# Reading a nanobody interface on a MarR family regulator

The surface this nanobody covers is mostly helical, with a loop and a short stretch of strand alongside, and it mixes hydrophobic side chains with polar and charged ones. It belongs to a MarR family winged helix-turn-helix transcriptional regulator from Trueperella.

Target sequence: MQKISPHQETKYVVVDALRRFSEIAEQAIDMGAAGKHIHRTDMRTLSILQRNFANGKDVTTSSIARALGISAPSATSLVDRLESRGHAQRMRSTIDRRIVNVLPTATALQEARDIFLPISQAILESLDGFSEQELTVASEVLSSAAKALEKHIDAQRE

Starting nanobody: QVQLVESGGGLVQAGGSLRLSCAASGRAAFLFVTGWFRQAPGKEREIVGAINLLFGPTYYADSVRGRVTISRDYAQNTVYLQMNSLKPEDTAVYYCAAAPEFFTLSRAKPEDFDYWGQGTQVTVSS

Modelled complex:
Amino acid sequence: MQKISPHQETKYVVVDALRRFSEIAEQAIDMGAAGKHIHRTDMRTLSILQRNFANGKDVTTSSIARALGISAPSATSLVDRLESRGHAQRMRSTIDRRIVNVLPTATALQEARDIFLPISQAILESLDGFSEQELTVASEVLSSAAKALEKHIDAQRE
Amino acid sequence: QVQLVESGGGLVQAGGSLRLSCAASGRAAFLFVTGWFRQAPGKEREIVGAINLLFGPTYYADSVRGRVTISRDYAQNTVYLQMNSLKPEDTAVYYCAAAPEFFTLSRAKPEDFDYWGQGTQVTVSS
């Protein structure tokens, strides 16, 4: 009885590689954030907010609470802290004035770029030995995994 | 509501230069891919170039490569298209567009962009 096929085994190799990359990437981000004004946890929060707003979703304090799995008072405190540090801003919707969106400031985006650009450059240099076809397949695999994880997270928060 | 506004179009003589601006507001101001497209009378909309604002790479179509530069002012949420050595065949309505997700810039199509400006006319006289 075959318990695991070569194809299935290769899928596990990809999953393990993703796990290891995620762990190392977190360390690189933490080291890059040293001495910056923005905290790593705040960067993650702001990235989620920006992505949701860009995709047409309102980014209110209640939607933040839902996305992060925290209480409404905790989400309010988080937003107040981000705003006091100059990393987030509250912007009232021009379409529905009852809606107040929470969005990154230009300062927060610049600090995030300062952290991410060196990391991305190091990764790009490591990819020089791959063909365009190999990189295209890799990007498809990575995108598929990211989408599956987003779906998993959304299902847990419902 | 209009979230991308082009400006800087006009009439210019062949060999001249022109800088187009794309000012972003609302949701479009938070997107990481901006593209410049153009449409000449009777032709389909074609890409001029694109920029990934997060990582910095740019793409330029072969027809304009070496003659155009895309840049950004992050403080003003504005992307620029500097065009030099203009030719009569560059005459077109120029549009900026913005997209929420990354994709291969050299394969960018109009369908990949969710936000569009109204366009600005560029006319290059011989």

Every structure and binding outcome here is a computer prediction, and none has been measured. Residues are numbered sequentially along each chain, without an antibody numbering scheme. Each variant is made from, and compared with, the template: the best design up to that point.

At the start, the nanobody's CDR1 loop lies over target Gln50, Phe53 and Ala54, while CDR2 and framework Tyr74 meet the helix carrying target Arg113 and Ser120.

## CDR1 and its neighboring loops

What does L31N do in CDR1?

Prediction: binding is improved. Binder Leu31 rests against target Ala54, whereas the polar asparagine only grazes it. New contacts appear nearby, between binder Phe32 and target Arg51, and between binder Pro100 and target Ala54 and Asn55. The benefit may therefore come from how the neighbors settle. L31N enters the template.

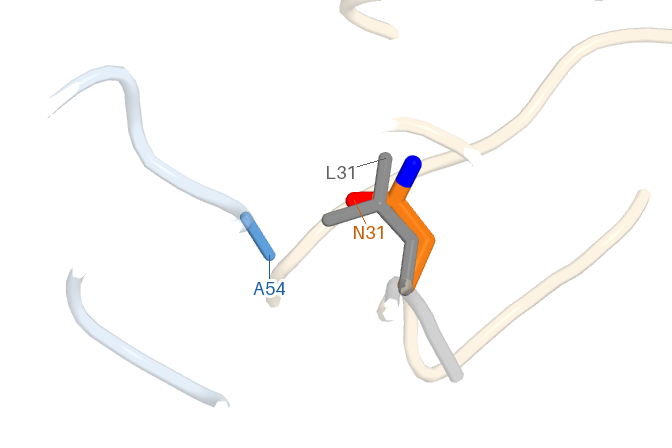
L31N beside target Ala54, with the old side chain in gray, the new one in orange and target residues in blue. Here and below, any dashes link polar atoms that lie close in one sampled model; the text counts only contacts that most of the models share.

How does L54Q fare in CDR2?

Prediction: the substitution is tolerated, with no clear gain. The leucine only brushes target Arg113 and Leu117, and glutamine is similarly loose beside Arg113 and Phe116. In this pose there seems to be little packing to lose. The template keeps leucine.

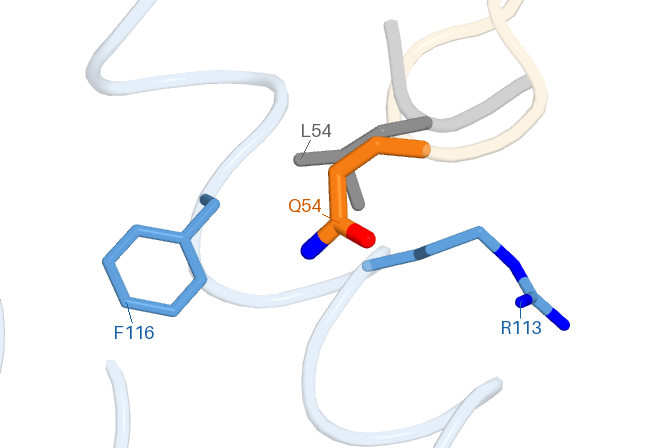
L54Q with target Arg113 and Phe116.

What happens with R27Y in CDR1?

Prediction: this variant binds more weakly. Binder Arg27 forms a salt bridge with target Asp58, hydrogen-bonds to the backbone of Phe53 and Lys57, and lies against Phe53 and Gly56. Tyrosine finds a largely hydrophobic patch that includes target Leu49, Val59 and Val102, and makes hydrogen bonds of its own. But the pose shifts, and binder Phe30 leaves target Phe53 and Leu103 for Leu46 and Leu109. The new contacts apparently cannot repay the lost charge pairing and original fit.

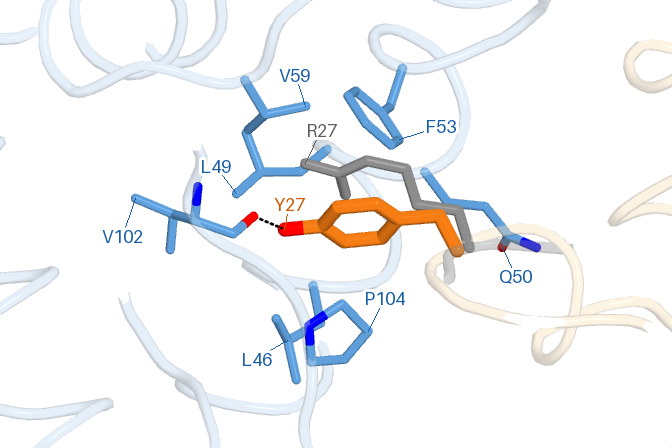
R27Y with target Leu49, Gln50, Phe53, Val59 and Val102, the old binder laid onto the new pose.

What if R27S is combined with Y115S in CDR3?

Prediction: binding is greatly reduced, and the model cannot place the nanobody reliably. Serine lacks the reach and charge to pair with target Asp58, and is much shorter than binder Tyr115, which hydrogen-bonds to the backbone of target Ala54. Either loss could be responsible.

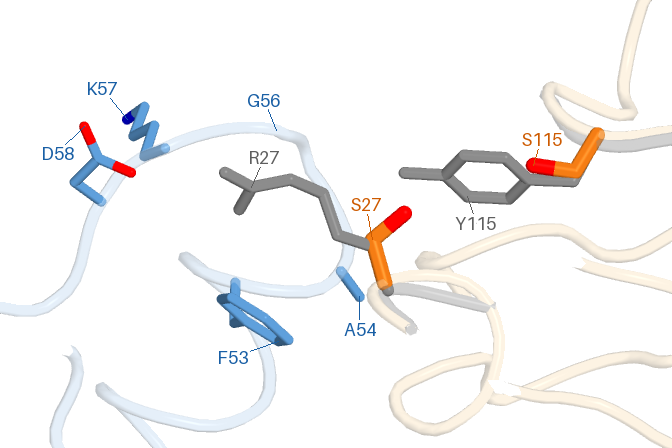
R27S and Y115S laid onto the earlier pose, near target Phe53, Ala54, Lys57 and Asp58.

## CDR2 and CDR3 contacts

What comes of pairing L53D in CDR2 with E101D in CDR3?

Prediction: binding is essentially unchanged. Position 53 stays in only faint contact with the target. Binder Glu101 makes a salt bridge with target Arg51 and a hydrogen bond with Asn55, and the shorter aspartate hardly reaches either. Meanwhile, binder Tyr74 gains contact with target Leu109. The polar links may be dispensable, or their loss may be offset. Neither substitution is kept.

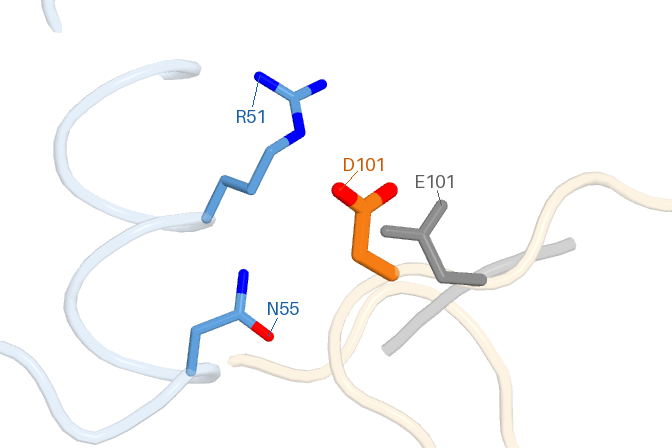
E101D with target Arg51 and Asn55.

Does F55Y in CDR2 make a difference?

Prediction: it is tolerated. Binder Phe55 sits against target Leu117 and Ser120, while tyrosine retains only the Ser120 contact. The added hydroxyl finds no hydrogen-bond partner on the target, and the template keeps phenylalanine.

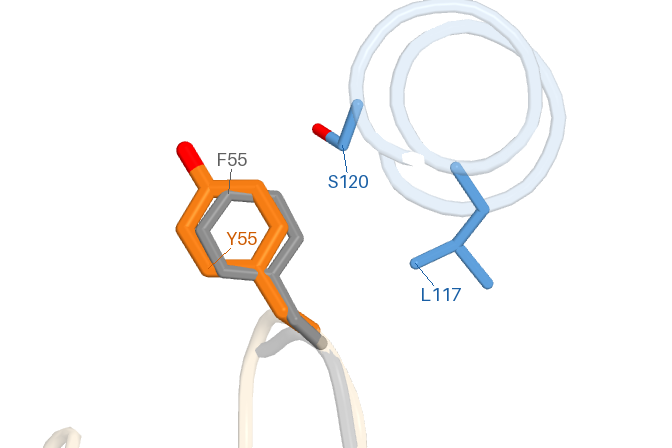
F55Y with target Leu117 and Ser120.

## The surface around target Gln50 and Phe53

How do F30L in CDR1 and Y115W in CDR3 fare together?

Prediction: the pair is severely damaging, leaving no dependable model of the complex. Binder Phe30 nestles among target Gln50, Phe53, Leu103 and Pro104, and its backbone hydrogen-bonds to Gln50. Leucine is hydrophobic but lacks the broad ring, while tryptophan lacks the hydroxyl of binder Tyr115. Their separate effects are unknown.

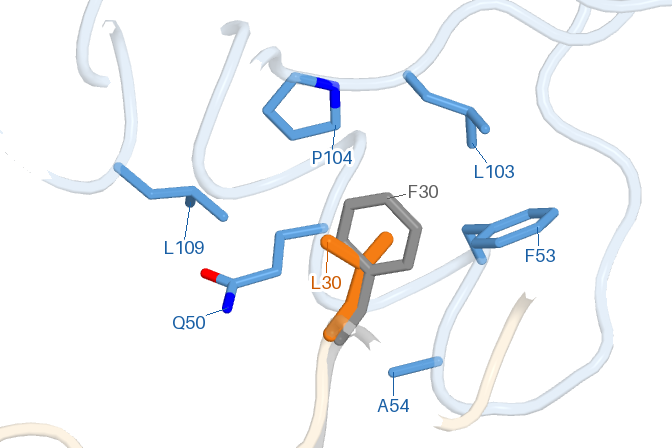
F30L with target Gln50, Phe53, Leu103 and Pro104.

What about R27N together with Y115H?

Prediction: this is a far poorer binder, with no reliable placement on the target. Both replacements can form hydrogen bonds, but they are shorter and may not reach the backbone around target Phe53, Ala54 and Lys57. Asparagine also offers Asp58 no positive charge. Since binder Tyr115 never changes alone, its own importance remains uncertain.

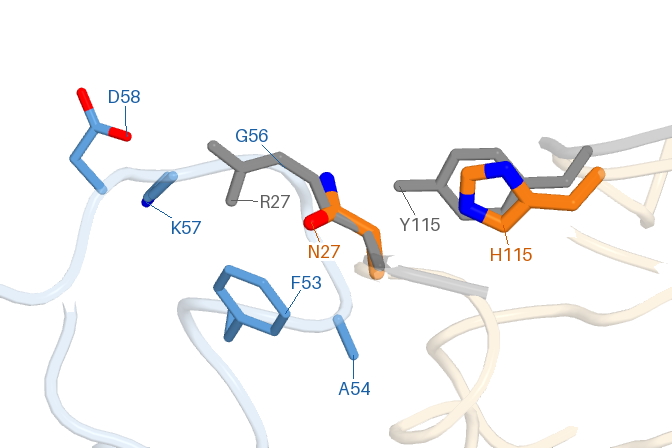
R27N and Y115H near target Phe53, Ala54, Lys57 and Asp58.

What is the effect of F32W in CDR1?

Prediction: binding is reduced. Binder Phe32 contacts target Gln50 and Arg51, but tryptophan keeps only Gln50. The hydrogen bond from binder Glu101 to target Asn55 also disappears, suggesting that the bulkier ring disturbs its surroundings.

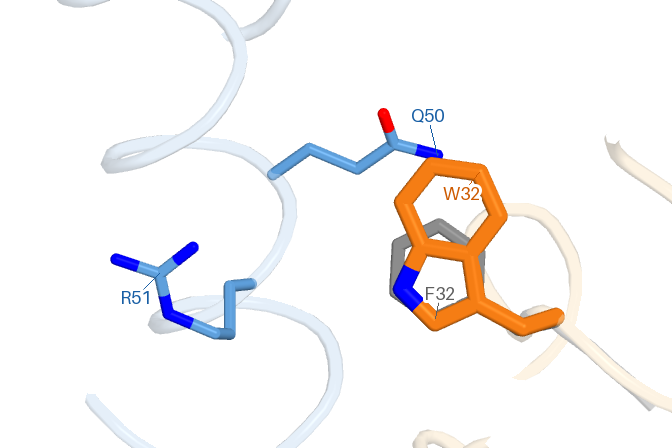
F32W with target Gln50 and Arg51.

How does the interface respond to F30N?

Prediction: the variant binds much more weakly, and its position on the target becomes uncertain. This time binder Phe30 changes alone. A small polar amide is probably a poor substitute for a ring lying among target Phe53, Leu103 and Pro104, even though the backbone could in principle still bond to Gln50.

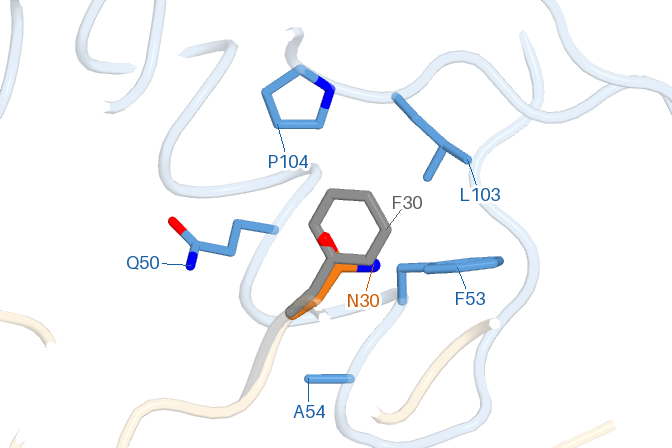
F30N laid onto the earlier pose, with target Gln50, Phe53, Leu103 and Pro104.

## Target Ala54 and the Arg113 helix

What follows from F32P in CDR1 plus G56F in CDR2?

Prediction: binding is greatly improved. Proline gives up the ring's contact with target Arg51 and only skims Gln50. Binder Gly56 has no steady contact, whereas Phe56 leans on target Ser120 and hydrogen-bonds through its backbone to Arg113.

The pose shifts as well. The backbone of binder Asn52 also bonds to target Arg113, binder Leu53 meets target Gln50, and binder Leu54 meets target Leu109. Binder Phe55 and Pro100 give up some packing. A better seating of CDR2 plausibly explains the gain, though neither substitution can take sole credit. Both enter the template.

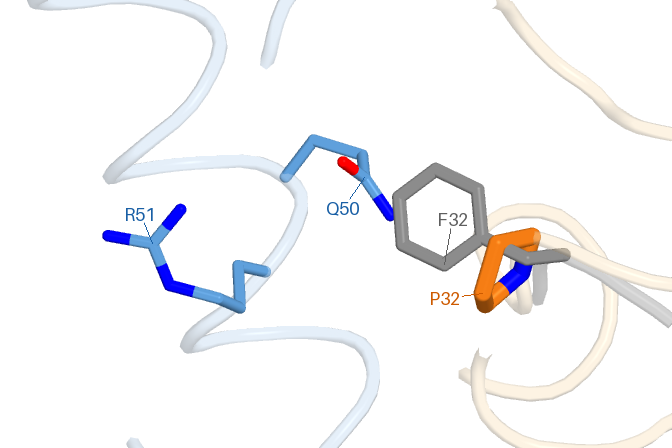
F32P with target Gln50 and Arg51.

Back in CDR1, what does N31I do?

Prediction: it is advantageous. Where asparagine only grazes target Ala54, isoleucine sits against it, a natural match for alanine's methyl group. Hydrophobicity alone is not the explanation, since leucine also made this contact and was bettered by asparagine. Isoleucine's branched shape or the shifted pose may matter. The template takes Ile31.

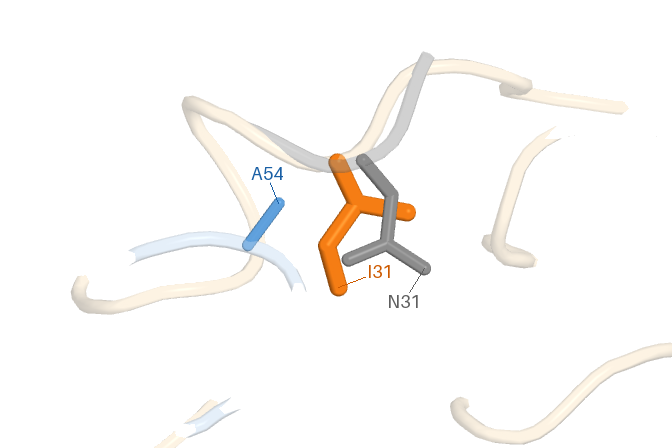
N31I with target Ala54.

How does L54N fare in CDR2?

Prediction: binding is sharply reduced. Binder Leu54 now lies against target Leu109, while asparagine makes only glancing contact with Gln50 and Arg113. Other contacts go too: binder Phe30 with target Leu109, binder Leu53 with target Gln50, and the binder Phe56 backbone with target Arg113. Glutamine was tolerated here before the pose shifted, so the need for a hydrophobic side chain probably comes with the new pose.

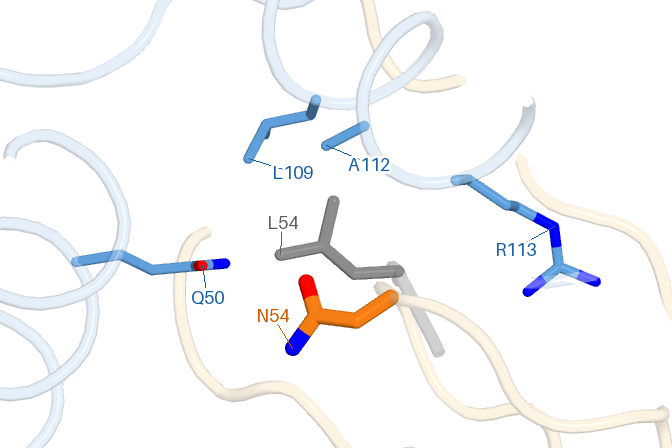
L54N with target Gln50, Leu109, Ala112 and Arg113.

Does T58Q in CDR2 change anything?

Prediction: binding stays about the same. Threonine and glutamine both just brush target Arg113, so the extra length seems to add nothing at this edge. The template keeps threonine.

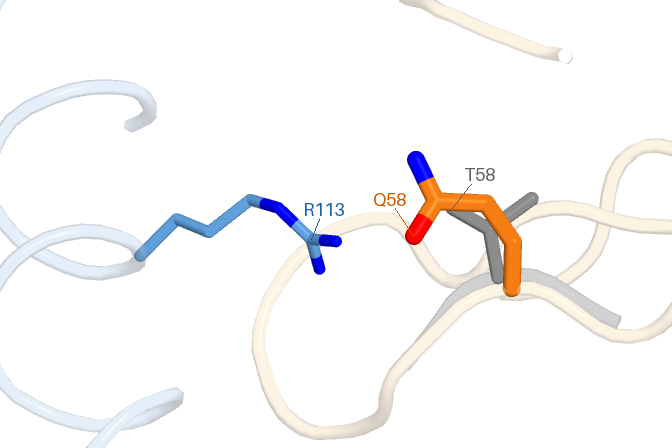
T58Q with target Arg113.

What happens with F56E in CDR2?

Prediction: this is a much poorer binder. Glutamate might seem a partner for target Arg113, but it makes no steady contact. The backbone bonds from binder positions 52 and 56 to that arginine vanish, as does some packing by binder Phe30 and Leu53. A salt bridge between binder Arg107 and target Glu132 does not compensate. The ring may help hold CDR2 where its backbone can bond.

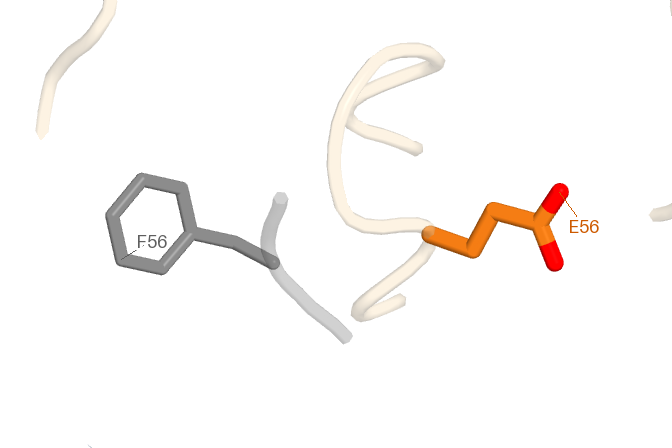
F56E, with the old binder laid onto the new pose and no target residue close enough to draw.

What does F56G do alongside D114N in CDR3?

Prediction: the combination is heavily damaging, and no trustworthy pose emerges. Binder Asp114 has no steady target contact, so suspicion falls on the flexible glycine replacing Phe56, whose backbone bonds to target Arg113. Glycine served in earlier templates, however, which had Phe32 and a different pose, and D114N could contribute.

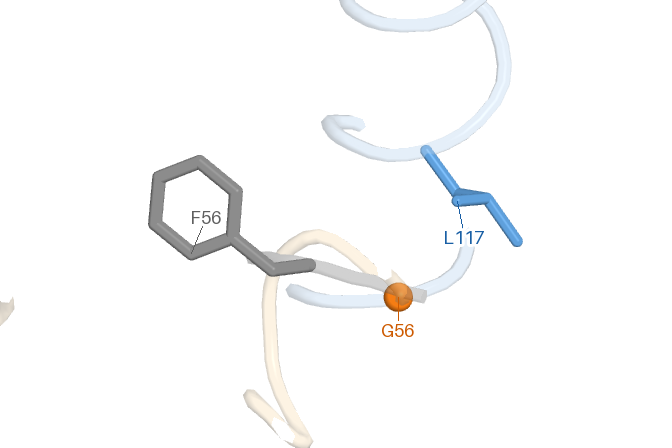
F56G near target Leu117.

How do L54M and F56Y work together in CDR2?

Prediction: binding is effectively unchanged. Methionine preserves the contact with target Leu109 and adds Gln50 and Ala112. Tyrosine keeps the backbone bond to target Arg113 and rests against Ser120, while binder Leu53 also reaches target Leu109. Conserving hydrophobic and aromatic character appears sufficient, but the added contacts bring no clear advantage, so the template stands.

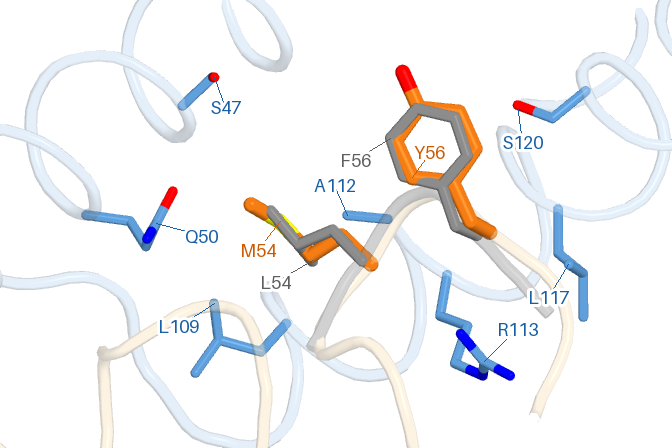
L54M and F56Y with target Gln50, Leu109, Ala112, Arg113 and Ser120.

## The whole interface

The best design overall differs from the start by L31I, F32P and G56F, and is predicted to bind far more tightly, with a confidently modelled interface.

Final nanobody: QVQLVESGGGLVQAGGSLRLSCAASGRAAFIPVTGWFRQAPGKEREIVGAINLLFFPTYYADSVRGRVTISRDYAQNTVYLQMNSLKPEDTAVYYCAAAPEFFTLSRAKPEDFDYWGQGTQVTVSS

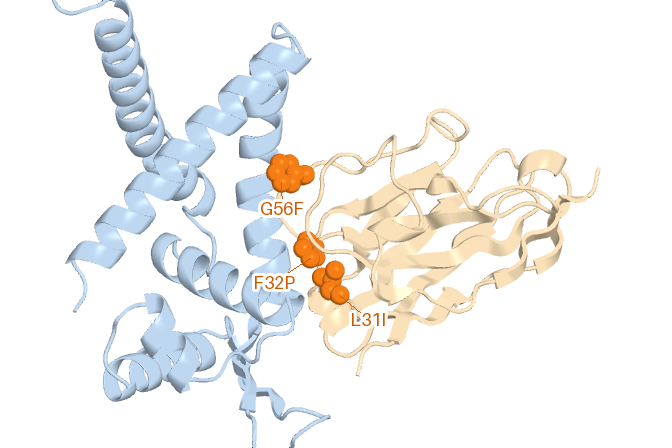
The final complex, with the target in pale blue, the binder in pale orange and the side chains that differ from the start as orange spheres.

In CDR1, the predictions favor arginine at position 27, pairing with target Asp58 and the nearby backbone, and phenylalanine at 30, among target Phe53, Leu103, Pro104 and Leu109. They favor isoleucine at 31 against target Ala54, and proline at 32 in company with Phe56.

In CDR2, they favor a hydrophobic side chain at 54 against target Leu109 and an aromatic one at 56, with the backbone at 52 and 56 bonding to target Arg113. Binder Phe55, Pro57 and framework Tyr74 extend the contact along that helix, although the last two are untested. Binder Tyr115 is prudent to keep, since every variant replacing it fares poorly, always with a second substitution.

The predictions argue against trading the charge at 27 for a ring, putting a small polar residue at 30 or 54, enlarging 32 to tryptophan, or placing an acid at 56. Overall, they favor a binder whose hydrophobic side chains fit closely while its bonds to target Asp58 and Arg113 stay intact.